# Substitutions in a minibinder against an N-acetyltransferase domain-containing protein

The starting design is an 89-residue, four-helix minibinder directed at an N-acetyltransferase domain-containing protein.

Target: MSVLVDDRRTGLEIGYAATDWTNPITFDDYEQAMRDWSVQTIVKNSQPIGAVYRKGDELHVSILPAWRCQWVTKGILRQLFNRKKIATQVSAGHDYMYGILERLGFKQTTGNWMVKEQNHGH

Starting design: SKEIEKIFKKAAEKFSKKLEKKLDELDDDDESRDLQEDIFEELTEDLRKEIKKNGLKFSEKEIRKRFLRILGNPFGFGEILEKRLLGNN

The binder's first helix lies against target Tyr96, Ile100 and Arg103, and its second follows the target's Cys69–Thr73 loop. The third helix leads into a loop beside target Trp71, His60 and Ser91, and the fourth meets target Trp21 and Met34.

All structures and binding effects here are computed, and however reasonable they look, none has been measured. Each round alters the template, meaning the best design so far, and is compared with it. Substituted residues always belong to the binder.

## Round 1: Q36R+P74W+E82I

Gln36 hydrogen-bonds to the backbone of target Arg68, Gln70, Trp71 and Val72. Pro74 rests on target Arg68 and Trp71, and Glu82 hydrogen-bonds to target Thr22 and Asn23.

The modelled interaction gets weaker, and the template stays. Arg36 keeps only the bond to target Arg68, while Trp74 and Ile82 make largely hydrophobic contacts. These probably fail to repay the lost hydrogen bonds.

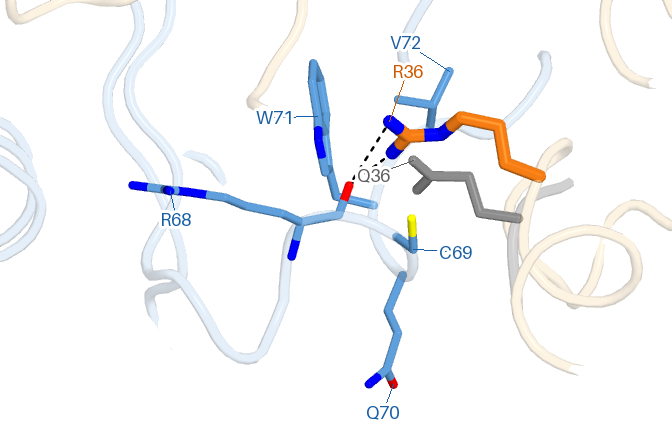
Q36R beside target Arg68–Val72, with the old side chain gray, the new one orange and target residues blue. The close-ups each come from a single predicted structure, whose polar contacts are dashed; a bond that most other predictions lack is treated as absent in the text.

## Round 2: E20M+Q36H+F40Y

Glu20 forms a salt bridge with target Arg103, Gln36 binds the target's loop backbone, and Phe40 touches target Cys69.

Predicted affinity is lower, so none is kept. Met20 lies against target Ile100, Arg103 and Leu104, Tyr40 has no stable partner, and His36 hydrogen-bonds only to target Cys69. Glutamine's flexible amide, both donor and acceptor, may suit this exposed backbone better, though its effect is not isolated.

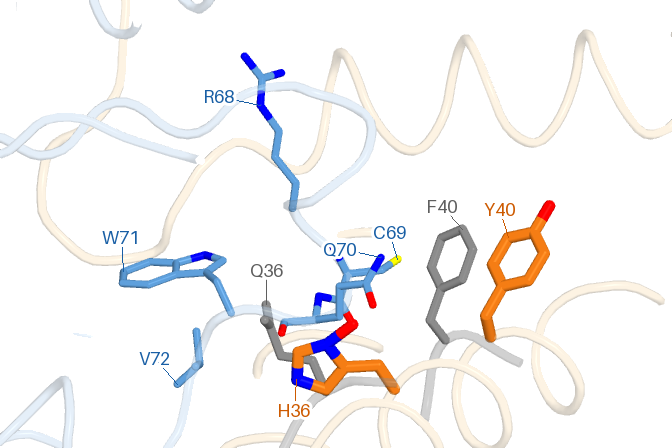
Q36H and F40Y beside target Arg68–Val72.

## Round 3: E20V

Besides its salt bridge, Glu20 contacts target Gly99, Ile100 and Arg103.

With this single substitution the modelled interaction gets stronger, and Val20 enters the template. It sits against target Ile100 and Arg103, while binder Leu23 gains contact with that arginine and binder Asp28 pairs with target Lys74. A compact hydrophobic group apparently fits here better than the charged one.

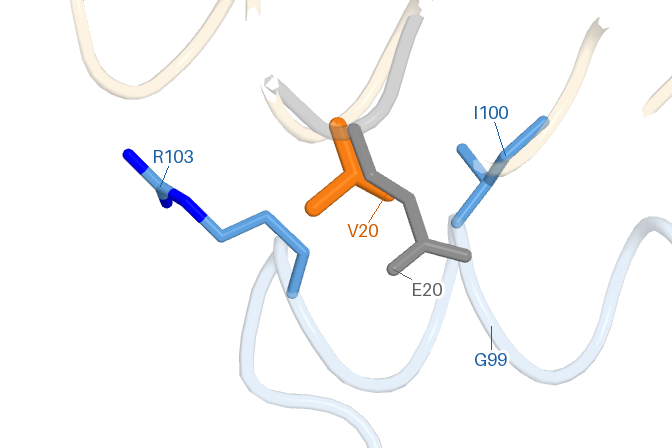
E20V with target Gly99, Ile100 and Arg103.

## Round 4: R33E+L81P

Arg33 only grazes target Val72 and Thr73, and Leu81 lies against target Tyr53.

The pair gives higher predicted affinity and is carried forward. Glu33 forms a salt bridge with target Lys44 and contacts target Gln70 and Thr73, while Pro81 has no consistent contact in this model. The charge reversal plausibly helps, but the whole pose shifts, and neither substitution can take sole credit.

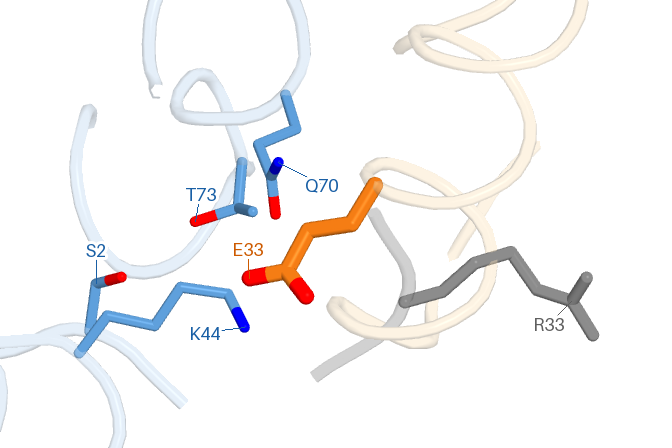
R33E near target Lys44, Gln70 and Thr73, with the old binder overlaid on the new pose.

## Round 5: G76A+F77Y

Gly76 makes little contact. Phe77 sits among the hydrophobic target residues Val61, Trp71, Leu77, Phe81, Leu101 and Phe106.

Predicted affinity is essentially unchanged, and the template stands. Ala76 brushes target Val61, and Tyr77 leaves the cluster for target Ser91 and His94. The contacts do not explain why so large a move costs so little.

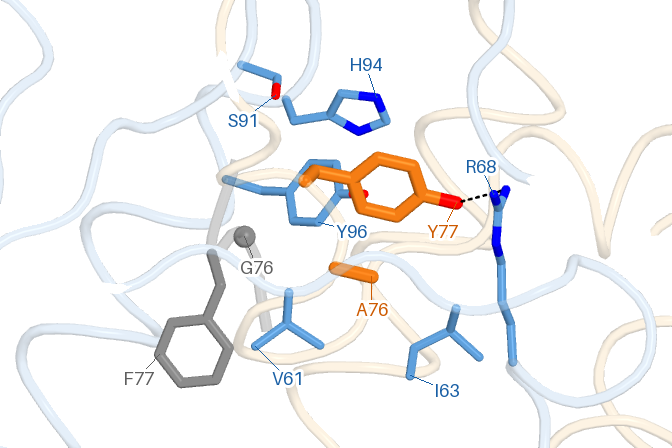
G76A and F77Y near target Val61, Ser91 and His94, with the old binder overlaid on the new pose.

## Round 6: V20Q+R69Y

Val20 contacts target Ile100 and Arg103, and Arg69 forms a salt bridge with target Asp20.

The modelled interaction gets much weaker, and both are dropped. Gln20 touches target Gly99 and Ile100 but not Arg103, and Tyr69 finds no lasting partner. Either the polar group beside a hydrophobic surface or the broken charge pair could be responsible.

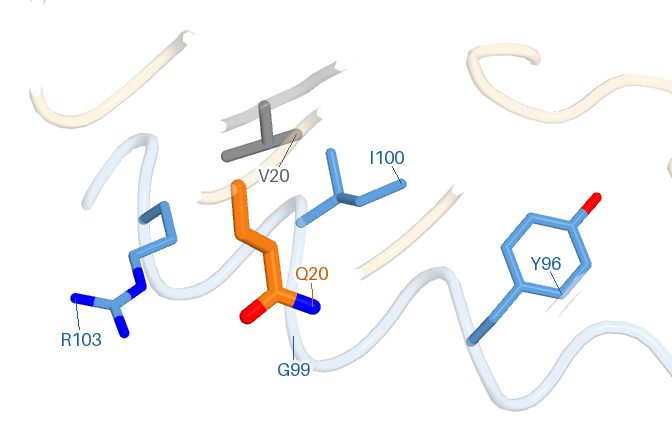
V20Q with target Tyr96, Gly99, Ile100 and Arg103.

## Round 7: V20S+D29Q

Val20 rests on target Ile100 and Arg103. Asp29 touches target Thr73 and hydrogen-bonds to the backbone of target Gly75.

Predicted affinity is far lower, leaving the template as it was. Ser20 hydrogen-bonds to target Arg103 but gives up Ile100, and Gln29 merely skims target Arg78. This again fits a hydrophobic preference at position 20, although losing aspartate's backbone bond may matter as much.

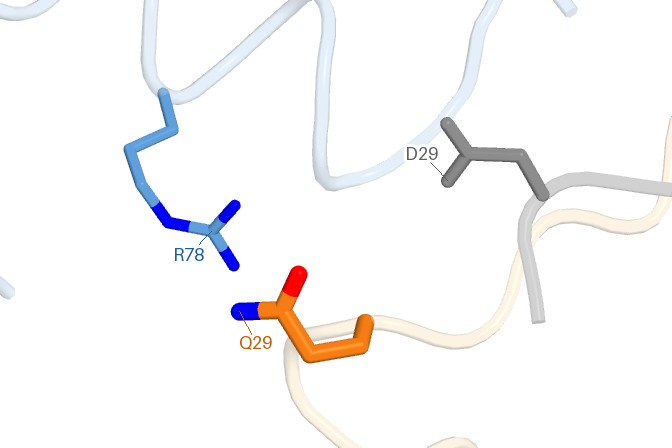
D29Q near target Arg78, with the old binder overlaid on the new pose.

## Round 8: K9I+P74G+E79L

Lys9 lies at the edge of target Gly93 and Tyr96, and Pro74 touches target Trp71. Glu79 makes only glancing contacts, including target His60 and Ser91.

Together they make the modelled interaction stronger, and all three join the template. Ile9 settles on target Tyr96, and binder Asn73 gains a backbone hydrogen bond to target Ser91. Gly74 and Leu79 themselves touch little. Added flexibility or removal of an unpaired charge may help the loop settle.

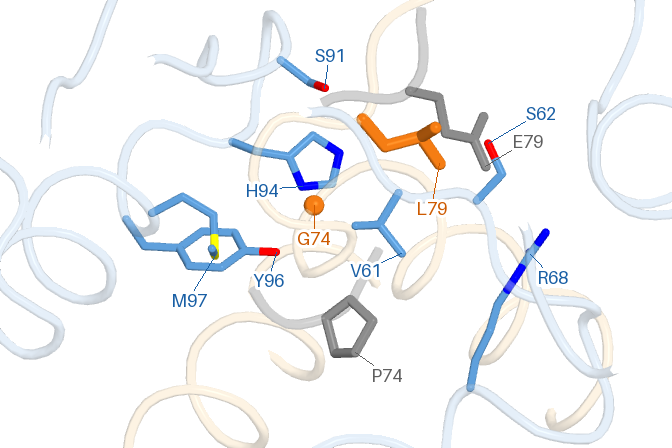
P74G and E79L near target Val61, Ser62, Ser91, His94 and Met97.

## Round 9: D24E

Asp24 is in marginal contact with target Lys74.

The modelled interaction holds about level, so Asp24 remains. Glu24 only grazes target Lys74 and Arg103, suggesting that the longer acid gains no firm charge pair.

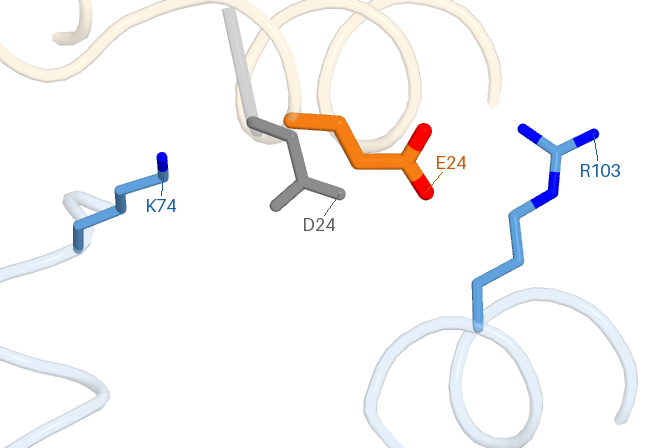
D24E with target Lys74 and Arg103.

## Round 10: I9K+E13K+G74T

Ile9 and Glu13 both contact target Tyr96, while Gly74 lightly touches target His94, Tyr96 and Met97.

No appreciable change in predicted affinity follows, and the template is retained. Lys9 moves to target Gly93, Lys13 keeps the tyrosine contact, and Thr74 meets target Met97. Neither Ile9 nor Gly74 appears essential, though gains and losses could cancel.

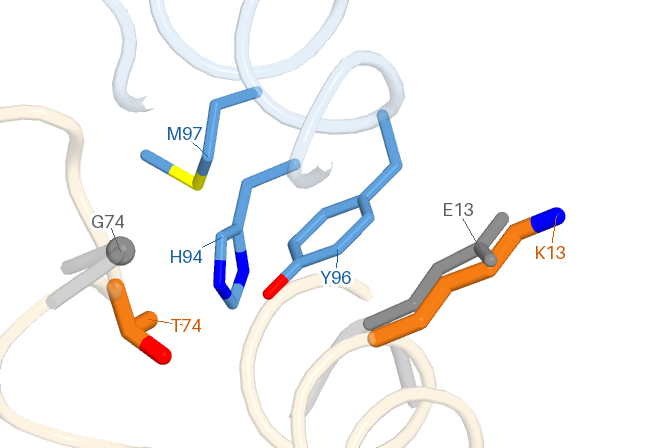
E13K and G74T with target His94, Tyr96 and Met97.

## Round 11: R84M+L86F

Arg84 forms a salt bridge with target Glu58, and Leu86 touches target Trp21 and Ile25.

Predicted affinity is higher, and both pass into the template. Met84 nestles among target Met34, Trp37, Tyr53 and His60, while Phe86 contacts only target Ile25. Binder Leu79 now engages target His60 and Ser91. Methionine's flexible, nonpolar chain suits this aromatic patch and is the likelier contributor, but it is not tested alone.

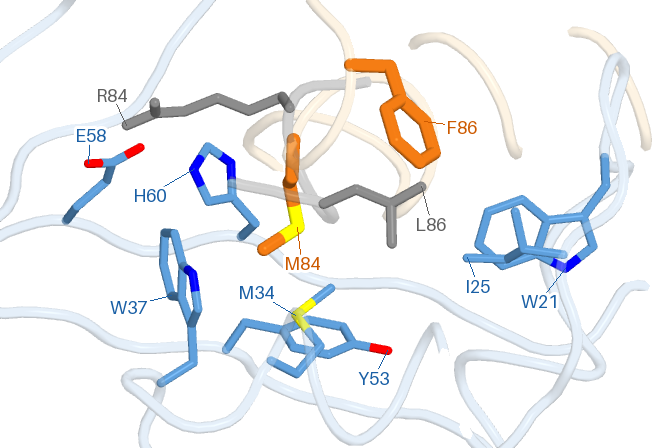
R84M and L86F with target Trp21, Ile25, Met34, Trp37, Tyr53, Glu58 and His60.

## Round 12: K21E

Lys21 has only slight contact with target Arg103.

Reversing the charge leaves predicted affinity about the same, and Lys21 stays. Glu21 is similarly peripheral, probably too loosely placed to profit from the arginine.

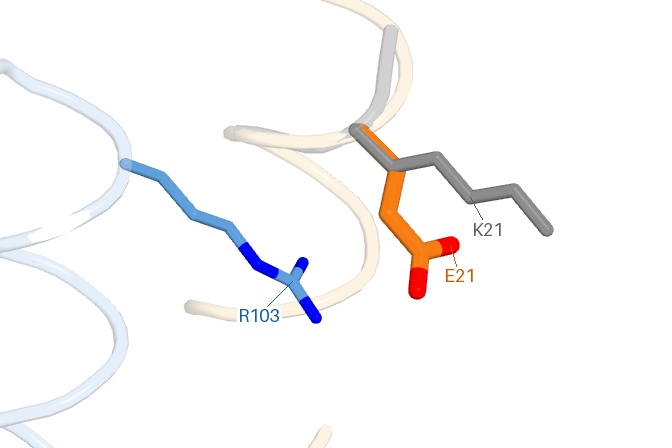
K21E beside target Arg103.

## Round 13: N88K+N89S

Asn88 hydrogen-bonds to the backbone of target Val90 and Ala92 and touches target Ser91. Asn89 brushes target Ala92.

The modelled interaction is much as before, and neither is adopted. Lys88 forms a salt bridge with target Glu58, and Ser89 makes no persistent contact. The binder's tail seems to trade one polar attachment for another of similar worth.

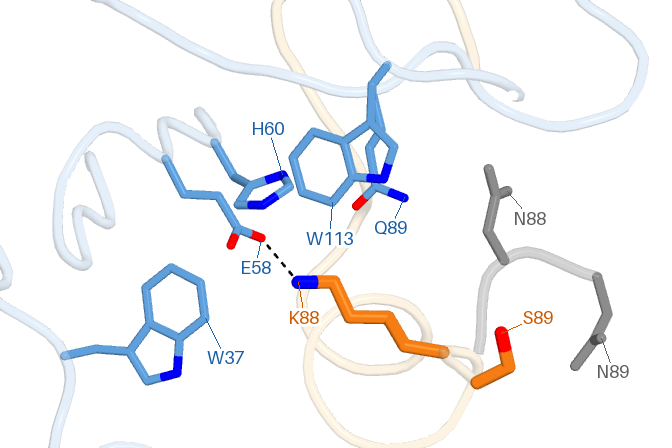
N88K and N89S near target Glu58, His60 and Gln89, with the old binder overlaid on the new pose.

## Round 14: L71K+L79Y

Leu71 scarcely contacts target Arg68. Leu79 lies against target His60, Gln89 and Ser91, with a backbone hydrogen bond to the histidine.

Here the modelled interaction gets weaker, so both leucines stay. Tyr79 preserves those contacts and adds a hydrogen bond to target Asn112, and the Lys71 backbone bonds to target His94. The cost may lie elsewhere, since binder Asp27 loses its salt bridge to target Lys74 and binder Glu37 its backbone bond to target Cys69.

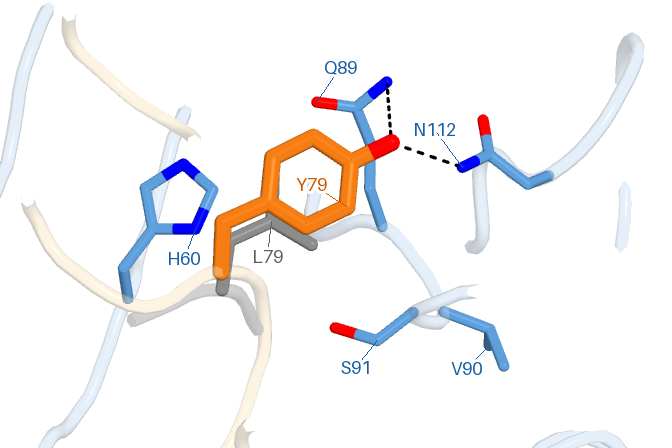
L79Y with target His60, Gln89, Val90, Ser91 and Asn112.

## Round 15: I9T+L71Q

Ile9 rests on target Tyr96, and Leu71 is at the fringe of target Arg68.

The result is a much lower predicted affinity, and the template is unchanged. Neither Thr9 nor Gln71 holds a target contact, and binder Asp27 and Asp29 lose their grip around target Thr73–Gly75. Both polar replacements of Leu71 accompany losses, so it may support the binder's own fold, though neither round isolates it.

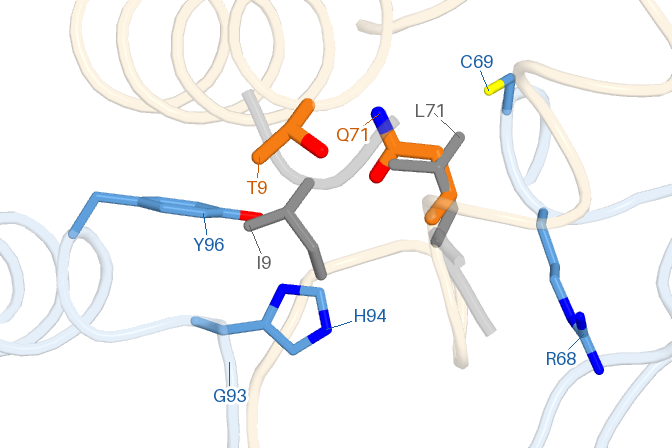
I9T and L71Q near target Arg68, Cys69, Gly93, His94 and Tyr96.

## Round 16: G76Y

Gly76 lightly contacts target Val61 and Trp71.

Predicted affinity shows no real change, and glycine is kept. Tyr76 reaches target Ile63 and Arg68, so there seems to be room for a ring but no net reward.

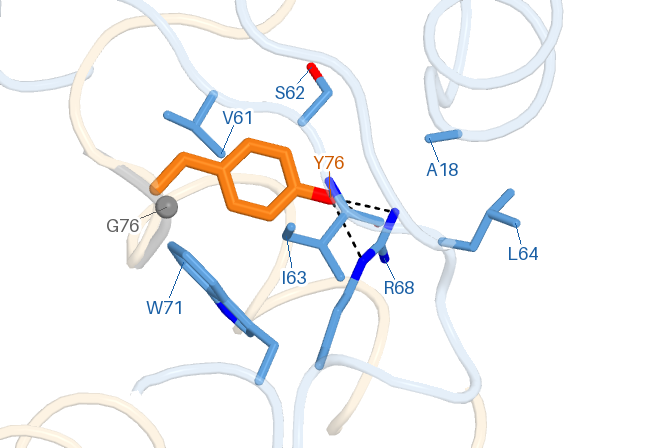
G76Y near target Val61, Ile63, Arg68 and Trp71.

## Final design and target preferences

The best design is the round 11 template, carrying K9I+E20V+R33E+P74G+E79L+L81P+R84M+L86F. Its predicted affinity is far higher than that of the start, and its interface is modelled with confidence.

Final design: SKEIEKIFIKAAEKFSKKLVKKLDELDDDDESEDLQEDIFEELTEDLRKEIKKNGLKFSEKEIRKRFLRILGNGFGFGLIPEKMLFGNN

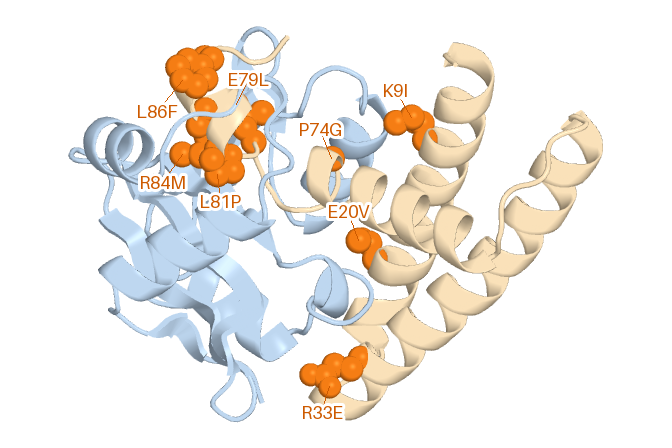
The final complex, with the target pale blue, the binder pale orange and side chains that differ from the start as orange spheres.

The predictions favor a compact hydrophobic residue at binder position 20, against target Ile100 and Arg103. This is the only gain traced to one substitution. They also favor a nonpolar face on the fourth helix, where binder Pro81, Met84, Leu85 and Phe86 cover target Trp21, Ile25, Met34, Trp37 and Tyr53. Binder Phe77 occupies the hydrophobic cluster around target Trp71, although a tyrosine variant is tolerated.

Elsewhere the models favor precisely placed polar groups. Binder Gln36, Asp29 and Glu82 hydrogen-bond to exposed target backbone, and binder Glu33, Asp27 and Arg69 pair with target Lys44, Lys74 and Asp20, respectively.

On the evidence of combined substitutions, the predictions argue against polar residues at binder positions 20 and 71, and against replacing binder Gln36, Asp29 or Arg69. The substitutions tried at binder positions 21, 24, 76, 88 and 89 make little predicted difference.